Scientist: The target is bacterial ribosomal RNA small subunit methyltransferase J, or possibly one domain of it: MSHLLVVTAERLELRALTDPTGGGPVFAEFSGGAAENWERGQPLAKAVGVKGGVTPSILDATAGLGGDAWILARLGCAVTLIERSPIIAALLEDALQRAQRDDEAAPLATRMRLLAGDARELMAQWSDEPPDVITLDPMFPEKKKGALPNKEMRRLKQLVGDDADAAETLAGALQLAGKRVVVKRPLKAPPLDGPKPGHAISGRSTRFDVYHVANSKQVNS

The starting design is an 88-residue minibinder: MEFEKIREYNFEFEGKSLTIEVLEAKDDPEFPIALKGTITNENGEEVAPTLFALIENAKDLEKLIEMSAEQLKAIMERMVALAKEEAQ

Predicted complex (target, then binder):
């Protein structure tokens, strides 16, 4: 599908040129203030370990339009977002700049920073303090059959990559994270190939597989 | 819709030529300006998809054009950088 960037007086948008059934414009949005208690009960917050004044540092290695990162920032976490797509990264940066001009969102937006690039390479080159938690949302593949996706969905799956790329990303994340890696999965999908998760937290339609990073005892314990 | 080029910006990034054309629409009061970004190699061949951005008519249109050109340049530079990373 062909898409077009549109600069409006309000924001940067991505619009489909030739498929009106592709929905309305795509944009990122960071609005609202600090999260309510129901946000802390969310499976994502539990998976990353947000509780009672504890707000881990987060690396969201597959930021997308920043929805999960924004939830965590509203809960008090410092979040570094990685987005590989230059187009999506531009939408995110526009949204962050708009949030910085909004009185309610600005203090929360200062908890977020964007790194445009390939997550595997950025994590391998990481020189700052390791994040406490790294989150991944690989686009799926699934092993289930049934009604095949339409050809646009199959093409999207091919553009995003497969389980082999996700397993490599998981391995890199486990080398970097200080405490946990959290992988978002469809509720019924198998875990990614590789190490088994320590436990999982299920929401309504999604599951978070939680991998604990072992303390290295061979160094000095 | 017909466009007339009214301005052009040229940049080089990591061995590629980056060109942004500012195009004025002859008859579109809602989107009077488009930006067209192209990336070419040393042989003049286009090596990435052409980018288009439409700019909505606004009070400070010249300022919006300049800001949009900077945004498009940043996108183009990231596309060049990613292509080099994938070749590694």
């Amino acid at each position: 599908m062909s898409h077009l960037l549109v600069v409006t007086a309000e924001r940067l948008e991505l619009r489909a040129l030739t498929d009106p059934t592709g929905g309305g414009p795509v944009f990122a949005e960071f609005s609202g203030g600090a999260a309510e208690n129901w946000e802390r009960g969310q499976p994502l917050a539990k998976a990353v370990g947000v509780k009672g004044g504890v707000t881990p540092s987060i690396l969201d290695a597959t930021a997308g339009l920043g929805g999960d990162a924004w939830i965590l920032a509203r809960l008090g976490c410092a979040v570094t977002l990685i987005e590989r797509s230059p187009i999506i990264a531009a939408l995110l940066e526009d949204a962050l700049q708009r949030a910085q001009r909004d009185d309610e969102a600005a203090p929360l937006a200062t908890r977020m920073r964007l790194l445009a690039g390939d997550a595997r390479e950025l994590m391998a080159q990481w020189s700052d303090e390791p994040p406490d938690v790294i989150t991944l949302d690989p686009m799926f593949p699934e092993k289930k059959k049934g009604a095949l996706p339409n050809k646009e969905m199959r093409r999207l799956k091919q553009l995003v990559g497969d389980d082999a790329d996700a397993a490599e990303t998981l391995a890199g994340a486990l080398q970097l994270a200080g405490k946990r890696v959290v992988v978002k999965r469809p509720l019924k999908a198998p875990p990614l190939d590789g190490p088994k998760p320590g436990h999982a937290i299920s929401g309504r339609s999604t599951r978070f597989d939680v991998y604990h990073v072992a303390n290295s005892k061979q160094v000095n314990s | 819709m017909e466009f007339e080029k009214i301005r052009e910006y040229n940049f080089e990034f990591e061995g590629k030529s980056l060109t942004i054309e500012v195009l004025e629409a002859k008859d579109d009061p809602e989107f009077p300006i488009a930006l067209k970004g192209t990336i070419t190699n040393e042989n003049g061949e286009e090596v990435a998809p052409t980018l288009f951005a439409l700019i909505e008519n606004a009070k400070d249109l010249e300022k919006l054009i300049e800001m949009s050109a900077e945004q498009l340049k940043a996108i183009m530079e990231r596309m060049v950088a990613l292509a080099k990373e994938e070749a590694q």

Where does it sit?

Colleague: Its fourth strand pairs with the backbone of target Leu5 and Val7. Its helix lies across target Pro86 and Ala90, reaching Arg84 and Glu121. These structures and all the outcomes are computed predictions, with no binding measurements behind them.

Scientist: Each trial is compared with the parent sequence, the best design so far. What do Leu54Phe and Arg78Pro do?

Colleague: Binder Leu54 pairs with target Leu5 and Val7 and rests against Leu4, while Arg78 touches target Pro86 and Ala116. The pair is predicted to be severely damaging. No reliable placement emerges. Proline may disrupt the helix, but its effect cannot be separated from that of phenylalanine.

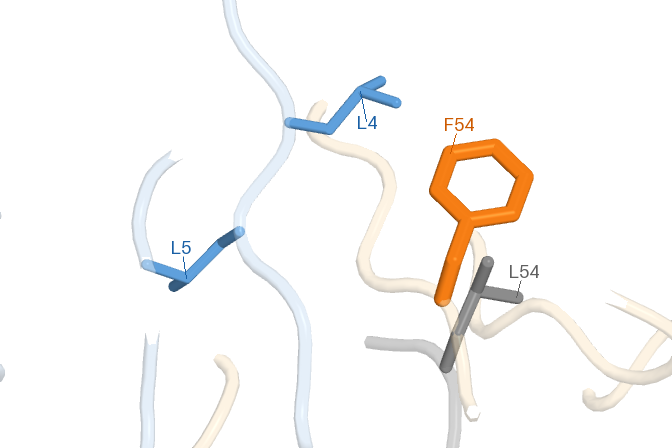
Leu54Phe beside target Leu4 and Leu5, with the old side chain gray, the new one orange and target residues blue. Dashes in these pictures mark polar contacts in a single prediction; the description keeps to bonds found in a majority of the models.

Scientist: What about Leu51Met with Glu85Asp?

Colleague: Binder Leu51 grazes target Ile87, and Glu85 lies against the similarly charged target Glu121. This variant underperforms badly in silico. Its position is uncertain, so contacts cannot explain why.

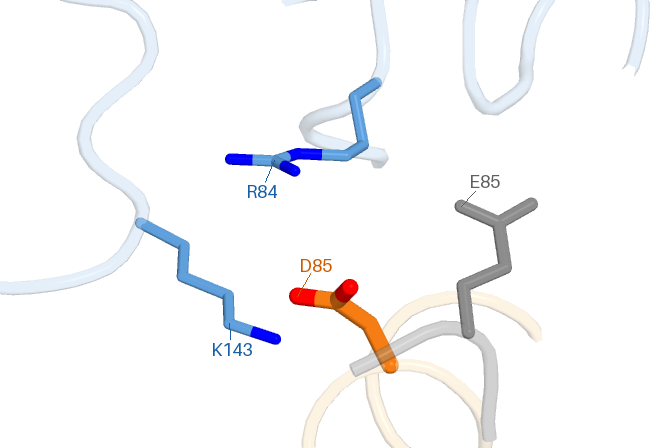
Glu85Asp with target Arg84 and Lys143, the old binder overlaid on the new pose.

Scientist: And Leu54Tyr with Arg78Leu?

Colleague: These replace the side chains meeting target Leu4 and target Pro86 and Ala116, respectively. They are expected to hurt greatly. The binder finds no dependable arrangement, perhaps because the ring fits poorly, arginine is missed, or both.

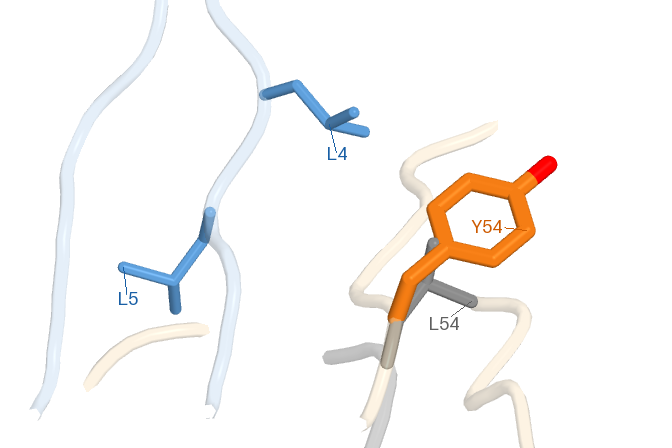
Leu54Tyr beside target Leu4 and Leu5.

Scientist: How do Ser68His and Glu85His fare?

Colleague: Both are on the binder helix, where Ser68 brushes target Val7 and Glu85 meets target Glu121. The variant underperforms in silico. Its placement is unresolved, so removing the negative charge is not enough in this combination.

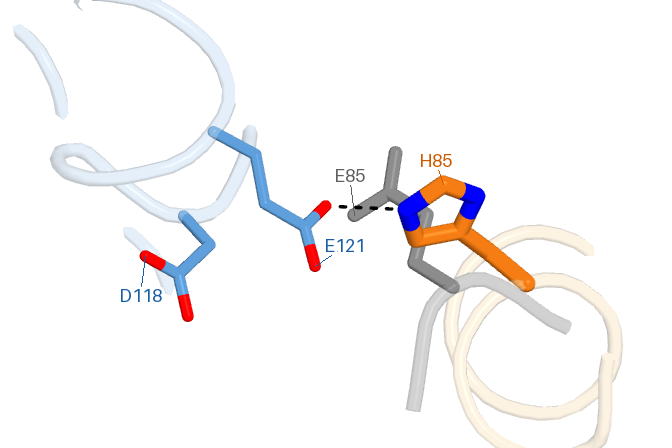
Glu85His near target Asp118 and Glu121.

Scientist: What about Lys16Leu with Glu85Leu?

Colleague: Lys16, on the binder's second strand, has no consistent target contact, while Glu85 faces target Glu121. The pair is expected to help greatly and enters the parent sequence. Leu16 also lacks a steady partner, but Leu85 nestles against target Asp118 and Glu121. Binder Ala53 and Leu64 gain contacts with target Leu5 and Thr8, and Gln71 hydrogen-bonds to target Asp94, although Phe52 loses its backbone bond to target Leu5. Exchanging charge repulsion for packing is the likely benefit, though neither substitution is tested alone.

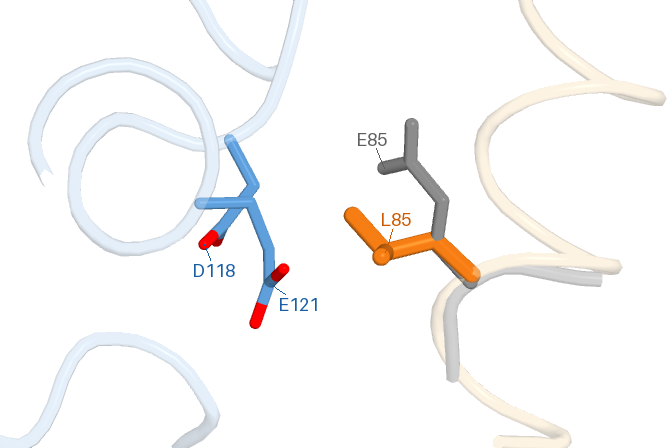
Glu85Leu near target Asp118 and Glu121.

Scientist: What happens with Leu82Pro and Glu86Arg?

Colleague: Binder Leu82 covers target Arg84 and Pro86, and binder Glu86 forms a salt bridge with that arginine. The pair is predicted to be tolerated, without displacing the parent sequence. The binder shifts: Pro82 only skims target Ala116, Arg86 has no lasting partner, and Leu85 leaves target Asp118 and Glu121 for Trp126. That new hydrophobic contact may offset the losses.

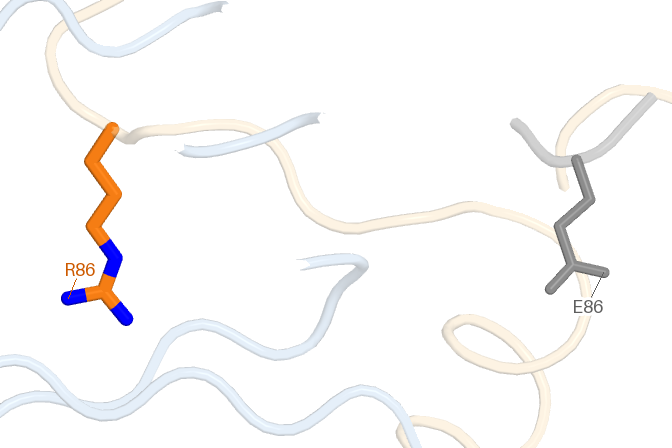
Glu86Arg with the old binder overlaid on the new pose and no target residue near enough to show.

Scientist: And Ile55Val with Gln71His?

Colleague: Ile55, on the pairing strand, lightly touches target Val7, while Gln71 on the helix hydrogen-bonds to target Asp94. This variant outperforms the parent sequence in silico and replaces it. Val55 keeps the light contact, and His71 lies against target Leu12. The ring may add useful packing, though valine could contribute too.

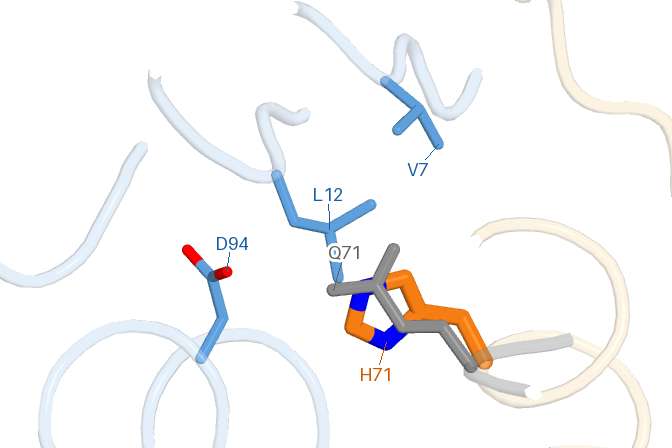
Gln71His among target Val7, Leu12 and Asp94.

Scientist: What do Phe31Asn and Ala58Ile do?

Colleague: Both occupy binder loops, with Phe31 against target Val6 and Ala58 just reaching target Ala9. The pair is predicted to be highly damaging. Ile58 makes fuller contact with that alanine, but Asn31 holds no steady contact. Losing the aromatic cover on the valine may outweigh the gain.

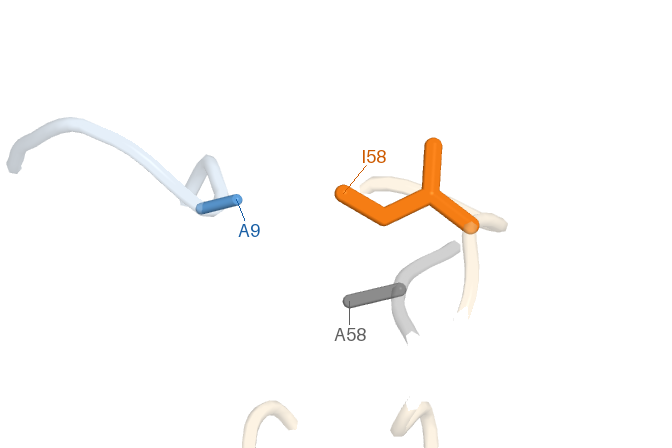
Ala58Ile beside target Ala9.

Scientist: How about Phe31Trp with Arg78Tyr?

Colleague: Phe31 covers target Val6. In the current parent sequence, Arg78 lies along target Pro86, Ala89 and Ala116 and forms a salt bridge with target Glu93. The substitutions are expected to hurt substantially. Trp31 still meets the valine, and binder Glu56 gains a hydrogen bond to the backbone of target Ala9. Tyr78 touches target Arg84, Pro86 and Ala116 and hydrogen-bonds to the target backbone at Arg84 and Gly117. These bonds may not repay the lost salt bridge, or tryptophan may fit less well.

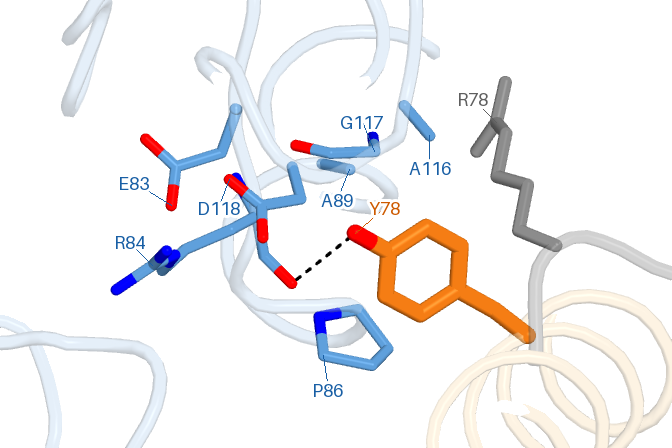
Arg78Tyr among target residues including Arg84, Pro86, Ala116 and Gly117.

Scientist: And Leu54Trp with Met79Phe?

Colleague: Leu54 sits against target Leu4 in the strand pairing, and Met79 on the helix touches target Pro86. The variant underperforms by a wide margin in silico. Yet Trp54 retains the packing and backbone bonds, and Phe79 keeps its partner while adding target Leu156 and Val160. The contacts do not explain this result.

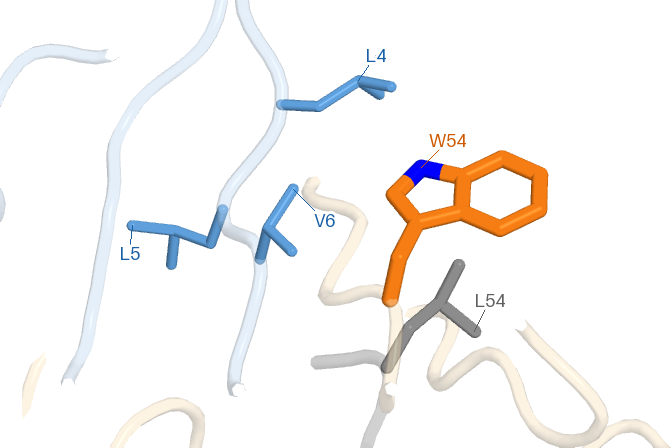
Leu54Trp beside target Leu4, Leu5 and Val6.

Scientist: What about Phe52Tyr with Arg78Tyr?

Colleague: Phe52, on the pairing strand, now only brushes target Met1, Leu4 and Leu5. Arg78 spans the patch around target Pro86 and reaches Glu93. The pair is predicted to be strongly damaging. Tyr52 stays in marginal contact. Tyr78 packs as before and bonds to the target backbone at Glu83, Arg84 and Gly117, while binder Ile75 gains target Ile87. The missing salt bridge is again a plausible cause.

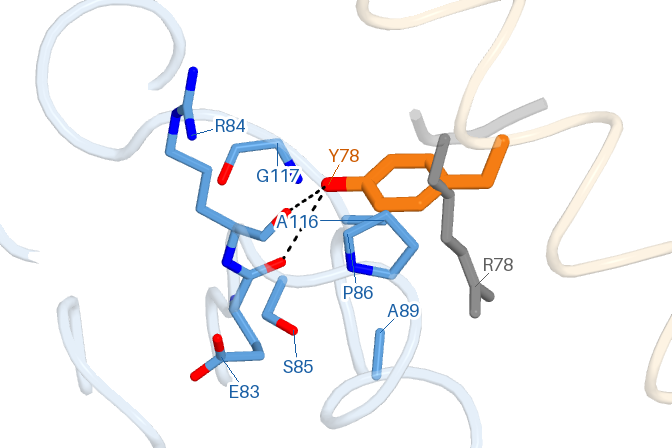
Arg78Tyr among target residues including Glu83, Arg84, Pro86 and Gly117.

Scientist: How do Glu56Asp and Arg78Val fare?

Colleague: Binder loop residue Glu56 makes a backbone bond with target Val7 and touches Thr8, while Arg78 has the same packing and salt bridge. These substitutions are expected to hurt greatly. Asp56 preserves both contacts. Val78 keeps target Pro86 and Ala116 but loses Ala89 and Glu93. Binder Leu82 trades target Arg84 for Gly117, and His71 gains target Val7. Arginine's reach and charge probably matter, although every replacement comes with a second substitution.

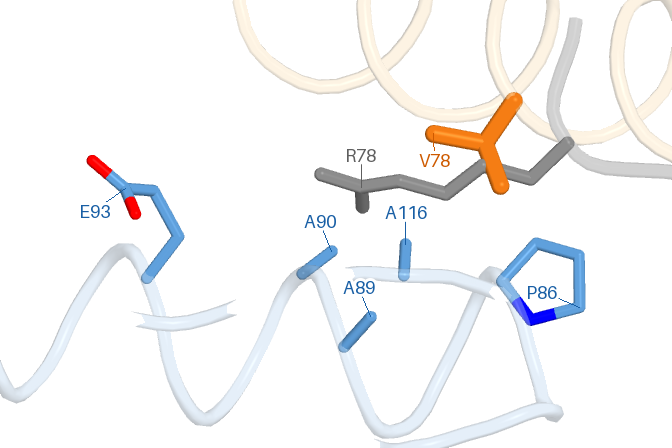
Arg78Val with target Pro86, Ala89, Ala90, Glu93 and Ala116.

Scientist: What do Met67Arg and Ser68Gly do?

Colleague: On the binder helix, Met67 has no regular target partner, and Ser68 now rests on target Val7. The pair is predicted to be advantageous and joins the parent sequence. Arg67 skims the target loop from Thr8 to Arg11, Gly68 only grazes target Val7, and binder Glu56 regains its hydrogen bond to the backbone of target Ala9. Positive charge near target Glu10 may help, or glycine may let the helix settle better.

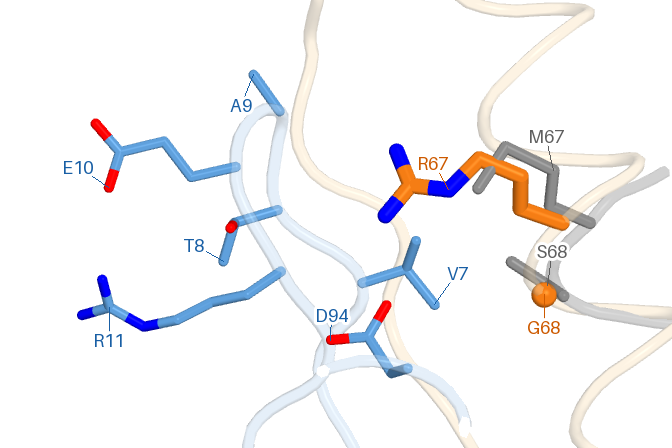
Met67Arg and Ser68Gly with target Val7 through Arg11 and Asp94.

Scientist: And Phe52Tyr with Leu64Tyr?

Colleague: Here Phe52 has its backbone bond to target Leu5, and Leu64 on the helix covers target Val7, Thr8 and Ala9. The variant performs about equally in silico, so the parent sequence stays. Tyr52 just brushes target Leu4 and Leu5, and Tyr64 keeps only target Ala9. Binder Phe31 loses target Val6, Glu56 its bond to target Ala9, and Leu85 its contact with target Asp118. Why these losses cost so little is unclear.

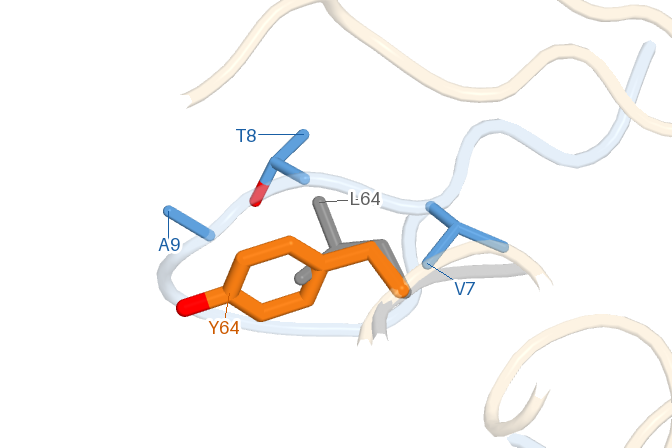
Leu64Tyr beside target Val7, Thr8 and Ala9.

Scientist: What about Gly68Trp with Leu85His?

Colleague: Gly68 lies just within reach of target Val7, and Leu85 rests against target Asp118 and Glu121. The pair is predicted to be very damaging. No trustworthy complex results. Tryptophan may crowd the target strand, and histidine may replace leucine's packing poorly.

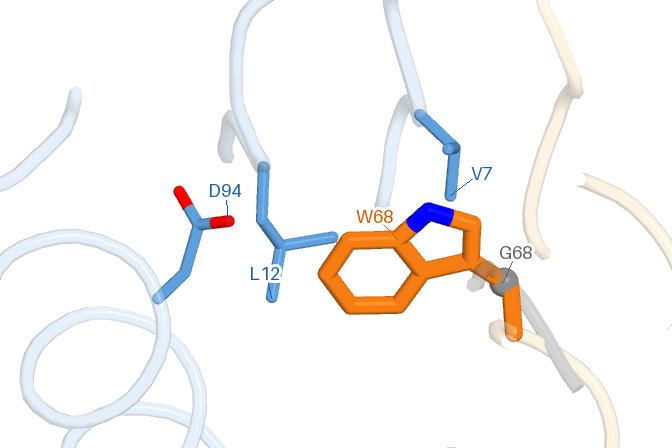
Gly68Trp among target Val7, Leu12 and Asp94.

Scientist: And Gly68Trp with Leu82Lys?

Colleague: Gly68 borders target Val7, while Leu82 covers target Arg84 and Pro86. This variant underperforms severely in silico. Again the placement is uncertain. The shared tryptophan suggests a lack of room, though lysine could also repel the target arginine.

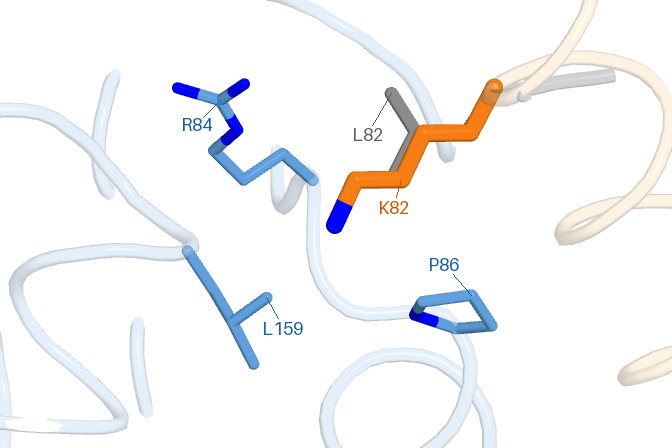
Leu82Lys near target Arg84, Pro86 and Leu159.

Scientist: Which design ranks highest overall?

Colleague: The one carrying Lys16Leu, Ile55Val, Met67Arg, Ser68Gly, Gln71His and Glu85Leu. It far outperforms the starting design in silico and has a confidently predicted interface. Its sequence is: MEFEKIREYNFEFEGLSLTIEVLEAKDDPEFPIALKGTITNENGEEVAPTLFALVENAKDLEKLIERGAEHLKAIMERMVALAKLEAQ

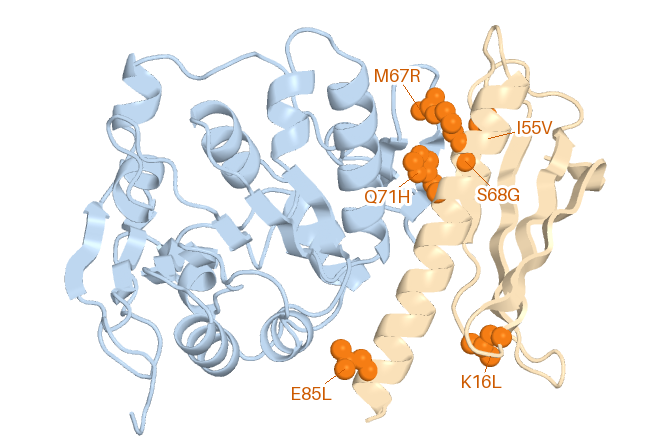
The final complex, with the target pale blue, the binder pale orange and side chains that differ from the start as orange spheres.

Scientist: So what does this target want from a binder?

Colleague: The predictions favor backbone pairing with target Leu5 and Val7 through binder positions 52, 54 and 56. Hydrophobic side chains flank that pairing: Leu54 on target Leu4, Phe31 on target Val6, and Leu64 on target Val7 through Ala9.

Along the helix, they favor nonpolar Ile75, Met79 and Leu82 around target Pro86, a long, positive Arg78 reaching target Glu93, and leucine rather than an acid at 85, beside target Asp118 and Glu121. The preferred combination also places His71 against target Leu12, Arg67 near the loop containing target Glu10, and a very small residue at 68. Binder Glu86 pairs with target Arg84, though positions 82 and 86 tolerate a joint substitution, as do 52 and 64.

The predictions argue against aromatic rings at binder position 54, bulk at 68, and replacing Phe31 or Arg78. Because the substitutions come in pairs, each of these single-position preferences remains an inference.